# Reading an antibody interface with methionyl-tRNA formyltransferase

The target is methionyl-tRNA formyltransferase from Enterobacteriaceae.

Target sequence: MKDRPVKVWKASVIDTATNAAPGTILEANKQGIQVATGDGILNLLSLQPAGKKAMSAQDLLNSRREWFVPGNRLV

Starting antibody Fv, numbered sequentially along each chain (H: heavy, L: light; unprefixed residues are the target's): VH: QVQLQQSGAELVRPGASVTLSCKASGYIFTAYYIHWVKQTPVHGLEWIGTIDPYEGKAAYNQKFKGKAILTAGKSSSTAYMELRSLTSEDSAVYYCTGYALYLHYWGQGTLVTVSA VL: DVVMTQTPLSLPVSLGDQASISCRSSQSLLRPFGNNLLHWYLQKPGQSPNLLIYKASNRASGVPDRFSGSGSGTDFTLKISRVEAEDLGVYFCSQFLSTRVTFGGGTKLEIK

A model of the two together, with the target as the first chain:
């Protein structure tokens, strides 16, 4: 887990095989942050960093792109 | 443009080993698994196993455990398959496939011929 | 593992005929949100497999509309409304419910 917890307020499900290990960031763009799970893909749409208000994935990526690099793995 | 470029054809003797390679380009190599598939006229397409190119861990079809060894080189964006103790049953075309959700991209195949 | 059974193994046709290929899985490929994780590939002579239909009924980019896929759960069908010479080759169904992939035995579409 990162040192900076982030709450997920809104996500959608891509109901398919992941072809990636759970926790892998597959895409990070204005349509969301796609993360592989053990069963399907979560597309993160609205997130809240600690001490801030909830924001869209795009707004978070504009300020914190380095947190969600495709190919890296959330642990 | 995603590409999976496989190594060239192999002509080998029974009992030997051979290593095939699959070089990926056009996408982030560590994001997606690479799968290896055997093709023969008798058995069609058979899944051999999968390599996680990020951690280097492999999972195998039980039929191919001990026959195939899957590895990956992150810096070269290349997946490898070693076939051991070759017999005529190992003569086949071998494919790598991966990126993205539906195995849309396949290598061109590597013909392995095992002949005395 | 999920066993995929294709019929027929060989399908001789005349150009312009309709062709139909069946694929059955040993367990349901239907996901909770309505997707069937069943895919069809065409392997033309001397080529790698190429994706034709994904998620049972969706044509891949550039695939002519004479190809259609149907079915759900365990029973799936690929139809070609009017066979052309470029359609000849071996058709495979596959399942991809998880990282362990399995394929049907293939159907060779060939001229009578």
């Amino acid at each position: 887990m990162k040192d900076r917890p982030v709450k997920v307020w809104k996500a959608s499900v891509i109901d398919t095989a992941t072809n990636a290990a759970p926790g892998t960031i597959l895409e990070a763009n204005k349509q969301g942050i796609q993360v592989a799970t053990g069963d399907g893909i979560l597309n993160l749409l609205s997130l809240q960093p600690a001490g801030k208000k909830a924001m869209s994935a795009q707004d978070l990526l504009n300020s914190r792109r380095e947190w969600f690099v495709p190919g890296n793995r959330l642990v | 443009q995603v590409q999976l470029q496989q190594s060239g054809a192999e002509l080998v003797r029974p009992g030997a080993s051979v290593t095939l390679s699959c070089k990926a380009s056009g996408y982030i190599f560590t994001a997606y698994y690479i799968h290896w598939v055997k093709q023969t006229p008798v058995h069609g397409l058979e899944w051999i196993g999968t390599i996680d190119p990020y951690e280097g861990k492999a999972a195998y079809n039980q039929k191919f455990k001990g026959k195939a060894i899957l590895t990956a080189g992150k810096s070269s964006s290349t997946a490898y398959m070693e076939l051991r103790s070759l017999t005529s049953e190992d003569s086949a075309v071998y494919y790598c496939t991966g990126y993205a959700l539906y195995l849309h991209y396949w290598g061109q195949g590597t013909l392995v011929t095992v002949s005395a | 593992d999920v066993v995929m059974t294709q019929t027929p193994l060989s399908l001789p046709v005349s150009l312009g005929d309709q062709a139909s290929i069946s694929c059955r899985s040993s367990q349901s490929l239907l996901r909770p949100f309505g997707n069937n994780l069943l895919h069809w590939y065409l392997q033309k002579p001397g080529q790698s497999p190429n994706l034709l239909i994904y998620k049972a009924s969706n044509r891949a980019s550039g695939v002519p509309d004479r190809f259609s896929g149907s079915g759900s759960g365990t029973d799936f069908t690929l139809k070609i409304s009017r066979v052309e010479a470029e359609d000849l080759g071996v058709y495979f169904c596959s399942q991809f419910l998880s990282t362990r992939v399995t394929f049907g035995g293939g159907t060779k579409l060939e001229i009578k």

All structures and binding outcomes here are computed predictions, not measurements.

## Contacts across both chains

Would H:Tyr54→Trp, L:Arg31→Tyr, L:Leu37→Ile and L:Phe96→Leu together be a gain or a loss for binding? A predicted loss. In the parent, here the starting design, H:Tyr54 lies against Arg73, L:Leu37 against Thr16, and L:Phe96 against Ala17 and Asn19. L:Arg31 forms salt bridges with Asp15 and Asp39, which neutral tyrosine cannot do. That may contribute, but the mutant has no reliable pose and the substitutions cannot be separated.

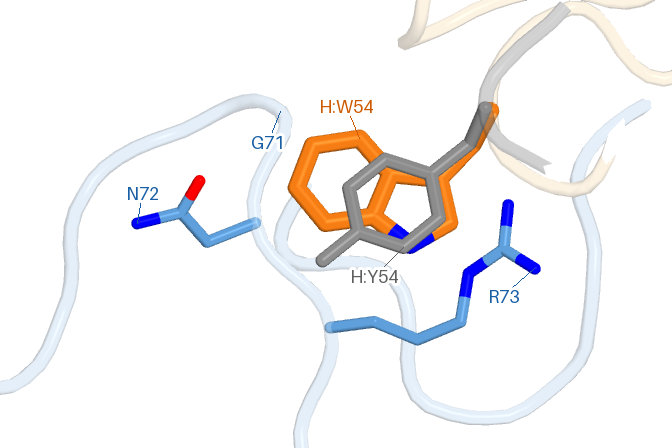
H:Tyr54→Trp overlaid on the parent's pose near Gly71, Asn72 and Arg73, with the old side chain gray, the new one orange and target residues blue. Dashes in these pictures mark polar contacts in a single prediction; the discussion ignores those that don't recur across predictions.

Is the mutant with H:Tyr32→Gly and H:Tyr54→Phe a stronger or weaker binder than the parent? A weaker one, by prediction. H:Tyr32 rests on Asn19 and Leu26 in the parent. Glycine removes that whole side chain, whereas phenylalanine keeps a ring at H:54. The glycine is the likelier culprit, though the mutant's placement is too uncertain to tell.

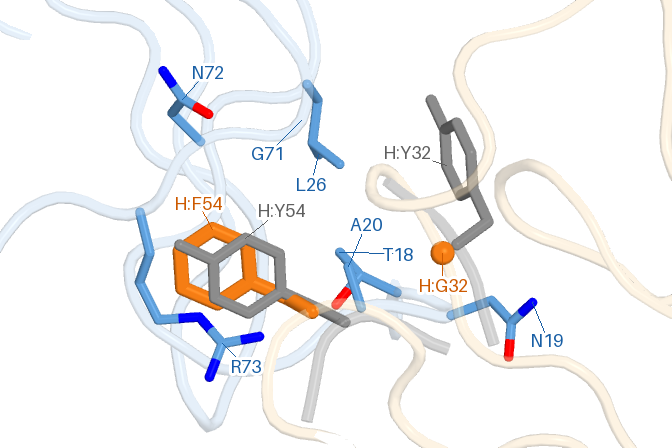
H:Tyr54→Phe and H:Tyr32→Gly, with target residues including Asn19, Leu26 and Arg73.

Does binding rise after H:Ile28→Asp, H:Tyr99→Glu, H:Leu103→Pro and L:Leu37→Gly? No, it is predicted to fall. The parent's H:Ile28 touches Pro70 and L:Leu37 touches Thr16, while H:Tyr99 and H:Leu103 only graze Asn19. Lost nonpolar surface or a proline distorting CDR-H3 could be responsible, but no dependable pose emerges.

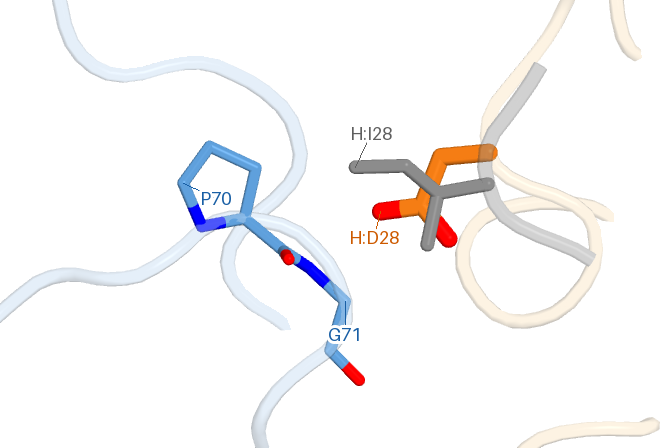
H:Ile28→Asp overlaid on the parent's pose beside Pro70 and Gly71.

Do H:Tyr32→Asn, H:Tyr54→Glu, H:Ala100→Thr and L:Gly34→Arg make the antibody stick better? No, modelled binding becomes far worse. The rings that meet Asn19, Leu26 and Arg73 are gone. Larger side chains also arrive at H:100, whose backbone hydrogen-bonds to Asn19 in the parent, and at L:34, near Asp15. Without a credible pose, the blame cannot be divided.

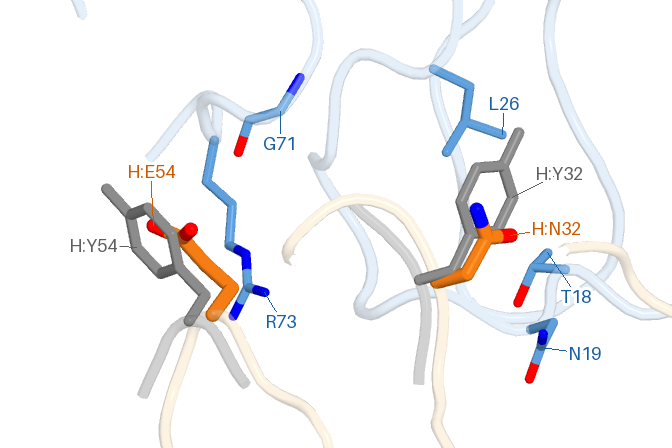
H:Tyr32→Asn and H:Tyr54→Glu overlaid on the parent's pose near Asn19, Leu26 and Arg73.

## The heavy-chain loops

Will the target be bound less tightly after H:Gly98→Ala? No, about equally tightly in the model. Either residue just brushes Asn19. H:Tyr99 gains packing and a backbone hydrogen bond there, while H:Leu101 loses Ile41 and L:Phe96 loses Asn19. These shifts appear to cancel, and the parent stays.

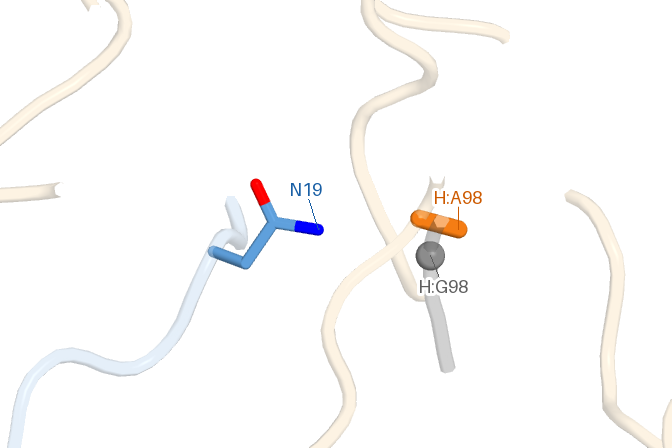
H:Gly98→Ala beside Asn19.

Is H:Ala31→Ser a gain or a loss? A predicted gain, and this mutant becomes the parent. Alanine makes only glancing contacts in this part of CDR-H1. Serine nestles against Thr24, hydrogen-bonds through its backbone to Ala21 and Thr24, and bonds to the backbone of Gly71. A small hydroxyl group plausibly suits a close space lined with polar backbone atoms. Nearby, H:Thr30 gains a backbone bond to Arg73 and H:Ile28 meets Gly71 and Asn72, although H:Tyr32 leaves Asn19 and Leu26, and H:Tyr33 leaves Ala20.

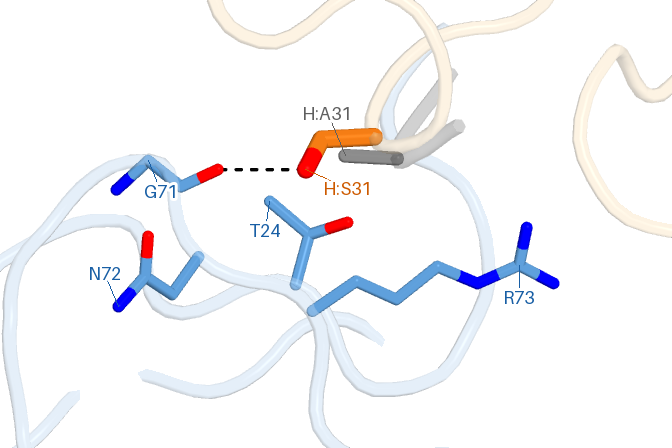
H:Ala31→Ser near Thr24, Gly71, Asn72 and Arg73, with the previous binder overlaid on the new pose.

Does H:Thr30→Ile give a stronger binder or a weaker one? A stronger one is predicted, and it becomes the parent. Isoleucine keeps the backbone hydrogen bond to Arg73 and adds packing against that residue, while H:Ile28 loses Asn72. Arginine has a hydrocarbon stem beneath its charged tip, which probably explains why a nonpolar neighbor helps.

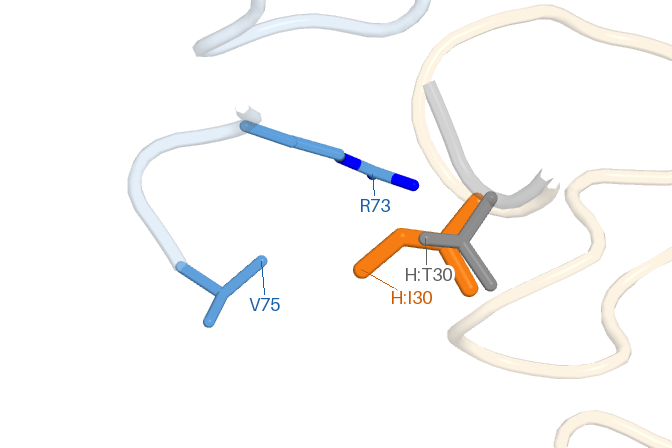
H:Thr30→Ile with Arg73 and Val75.

## CDR-L1 and CDR-H1

Does binding rise with L:Leu37→Tyr? No, the prediction falls, so leucine stays. Leucine now contacts Thr16 and Ala17, but tyrosine keeps only Ala17. H:Ile30 also loses its packing on Arg73, as does H:Leu101 on Thr18, suggesting that the bulkier ring shifts the wider interface.

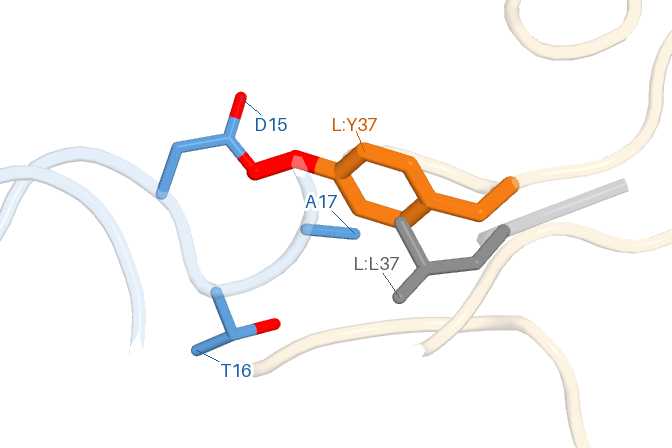
L:Leu37→Tyr beside Asp15, Thr16 and Ala17.

Does H:Tyr32→Asn alone improve binding? No, it is computed to make binding far worse. Tyrosine lies against Ala20 in this parent, and the mutant cannot be placed with confidence. Such a modest contact hardly explains the drop, so the ring may also support the shape of CDR-H1.

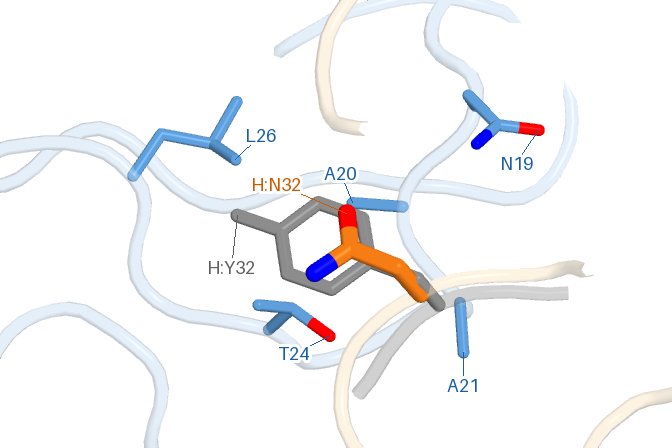
H:Tyr32→Asn with Asn19, Ala20, Ala21, Thr24 and Leu26.

Is the target held less tightly after H:Ser31→Leu, H:Tyr33→Arg, L:Arg31→Asp and L:Leu37→Ile? Yes, far less tightly by prediction, with no reliable pose. Leucine lacks the hydroxyl of H:Ser31, and H:33 loses a ring that covers Asn19, Ala21 and Pro22. Aspartate at L:31 replaces a salt bridge to Asp15 with likely repulsion. Any of these could hurt, and the effect of altering L:Leu37, beside Thr16 and Ala17, is not isolated.

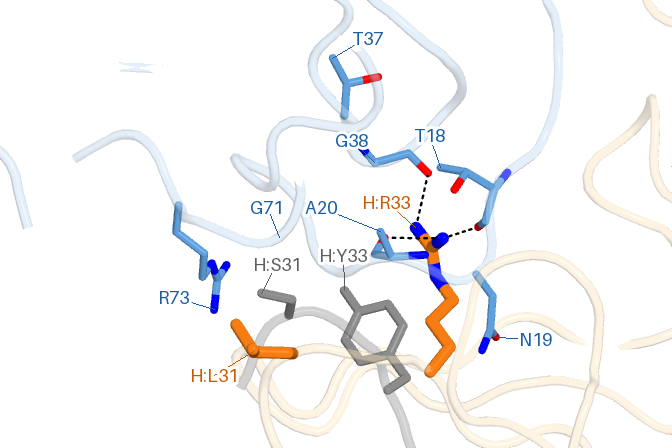
H:Tyr33→Arg and H:Ser31→Leu, with target residues including Asn19, Ala20 and Gly71.

## Around Asp15 and Asn19

Would L:Phe33→Arg with L:Phe96→Leu be a gain or a loss? An expected gain, and both pass into the new parent. Arginine preserves the packing and backbone hydrogen bond with Asp15, leucine preserves contact with Thr18 and Asn19, and the backbone of H:Ala100 gains a bond to Asn19. Positive charge may suit the acidic Asp15, but no new salt bridge appears, and neither substitution can be credited alone.

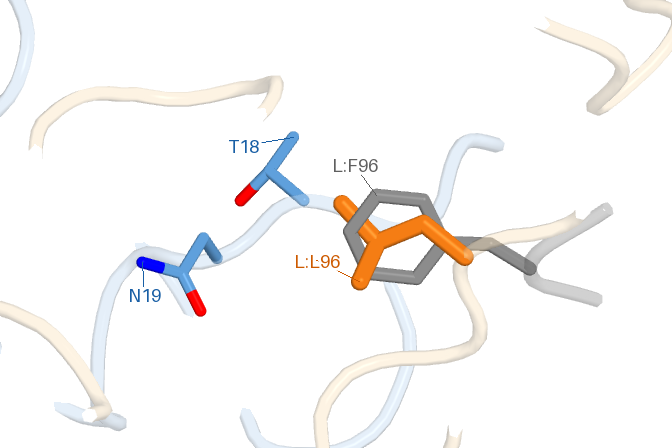
L:Phe96→Leu beside Thr18 and Asn19.

Which describes H:Tyr99→Gly better, a stronger binder or a weaker one? A much weaker one in the model, so tyrosine stays. Tyrosine scarcely reaches Asn19, whereas glycine makes a backbone hydrogen bond to it, as does H:Ala100, while H:Gly98 loses its own. The packing of H:Ser31 moves from Thr24 to Gly71, and that of H:Tyr54 from Val75 to Arg73. These exchanges do not explain the large loss; perhaps the ring braces CDR-H3.

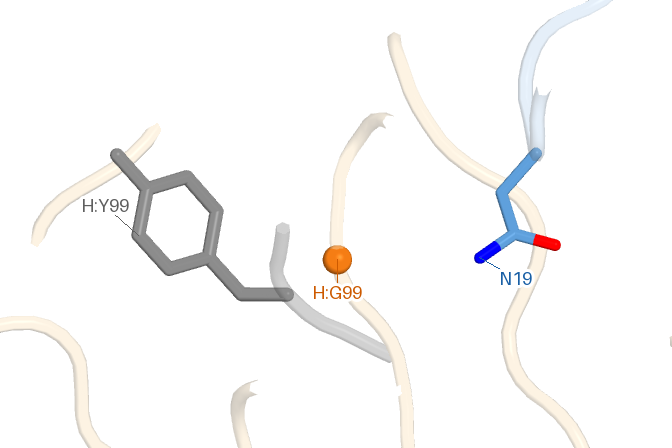
H:Tyr99→Gly beside Asn19, with the parent overlaid on the mutant's pose.

Does binding rise after H:Ser31→Leu, H:Tyr32→Arg, H:Tyr102→Gly and H:Leu103→Arg? No, it is predicted to fall steeply. The substitutions remove the serine that bonds to Gly71 and the side chains resting on Ala20, Thr18 and Asn19, respectively. Putting charges in place of packing residues could be costly, but no trustworthy pose is available to check.

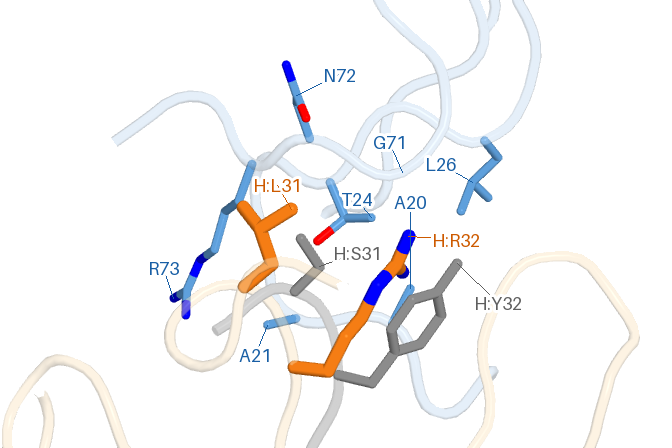
H:Ser31→Leu and H:Tyr32→Arg overlaid on the parent's pose near Ala20, Thr24 and Gly71.

## CDR-L3 and the first loop of each chain

Do H:Ile28→Asn, L:Leu97→Tyr, L:Ser98→Gly and L:Val101→Leu help the antibody stick? Yes, computed binding improves, and this mutant becomes the parent. H:Asn28 trades packing on Gly71 and Asn72 for a hydrogen bond to Asn72. L:Tyr97 lies on Ala17, which leucine only skims, and hydrogen-bonds to Asp39. L:98 remains marginal, L:101 has no steady target contact, and L:Leu96 loses Thr18. The new polar pairings are plausible contributors, though no substitution is tested separately.

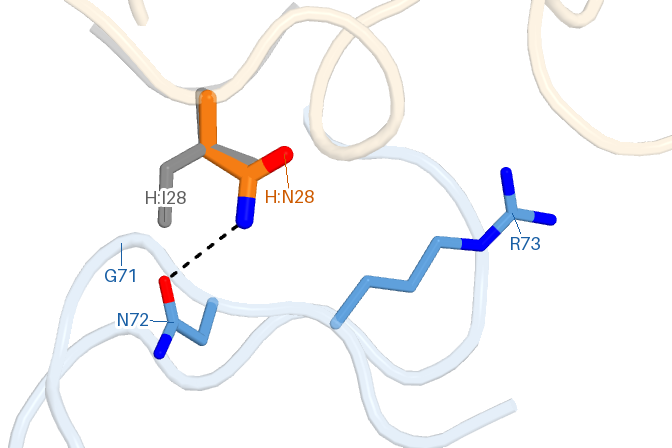
H:Ile28→Asn with Gly71, Asn72 and Arg73.

Will the target be bound less tightly after H:Tyr32→Lys? Yes, far less tightly according to the model, so the parent stays. A flexible, charged chain replaces the ring on Ala20, and the pose becomes uncertain. Glycine, asparagine, arginine and lysine here all accompany predicted losses, which suggests that the ring itself matters.

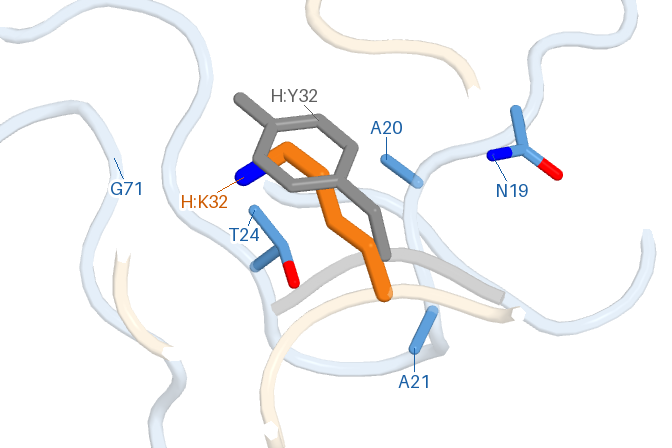
H:Tyr32→Lys overlaid on the parent's pose, with target residues including Asn19, Ala20 and Ala21.

Is L:Asn35→Ser a gain or a loss? Neither, as predicted binding is about the same. Asparagine hydrogen-bonds to the backbone of Asp15, while serine touches and hydrogen-bonds to Thr16. One polar contact seems to stand in for the other, and asparagine is retained.

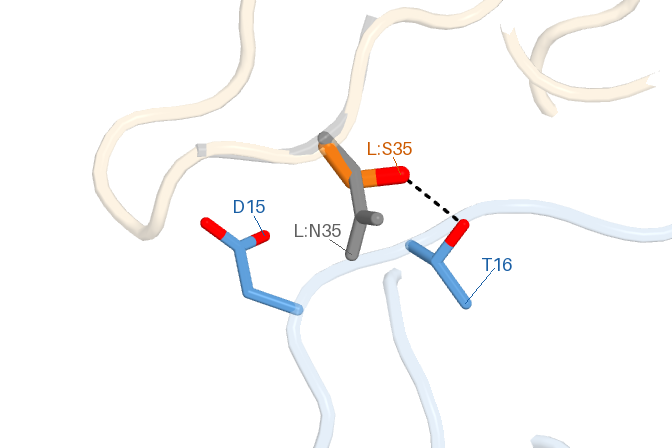
L:Asn35→Ser beside Asp15 and Thr16.

## What the target wants from a binder

The best design carries H:Ile28→Asn, H:Thr30→Ile, H:Ala31→Ser, L:Phe33→Arg, L:Phe96→Leu, L:Leu97→Tyr, L:Ser98→Gly and L:Val101→Leu. It is predicted to bind far better than the starting design, with a confidently modelled interface.

Final sequence: VH: QVQLQQSGAELVRPGASVTLSCKASGYNFISYYIHWVKQTPVHGLEWIGTIDPYEGKAAYNQKFKGKAILTAGKSSSTAYMELRSLTSEDSAVYYCTGYALYLHYWGQGTLVTVSA VL: DVVMTQTPLSLPVSLGDQASISCRSSQSLLRPRGNNLLHWYLQKPGQSPNLLIYKASNRASGVPDRFSGSGSGTDFTLKISRVEAEDLGVYFCSQLYGTRLTFGGGTKLEIK

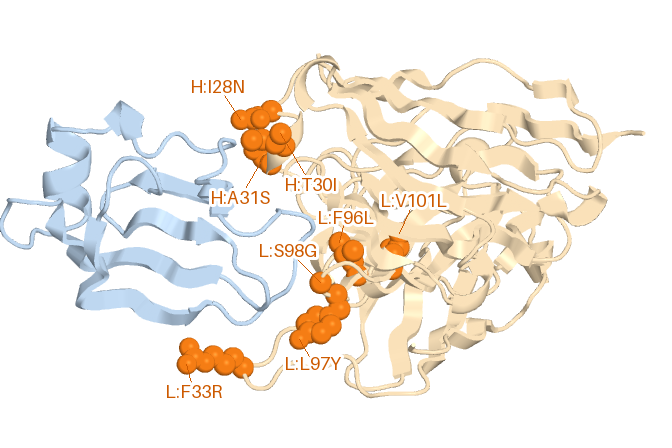
The final complex, with the target pale blue, the binder pale orange and side chains that differ from the start as orange spheres.

The predictions favor a binder that surrounds the target loop from Asp15 to Ala21. Asn19 is central, hydrogen-bonded by H:Tyr33, H:His35 and the CDR-H3 backbone. Aromatic and aliphatic side chains cover its neighbors: H:Tyr32 on Ala20, H:Leu101 and H:Tyr102 on Thr18, and L:Leu37 on Thr16 and Ala17.

On one flank, the models favor small, polar H:Ser31 by Thr24 and Gly71, and nonpolar H:Ile30 against Arg73, whose charge pairs with H:Asp52. On the other, Asp15 and Asp39 meet positive or hydrogen-bonding groups from L:Arg31, L:Arg33 and L:Tyr97, although these were varied only in combinations. Either asparagine or serine serves at L:35.

The predictions argue against small or charged replacements for H:Tyr32, a bulky tyrosine at L:37, and glycine in place of H:Tyr99, even though that tyrosine hardly contacts the target.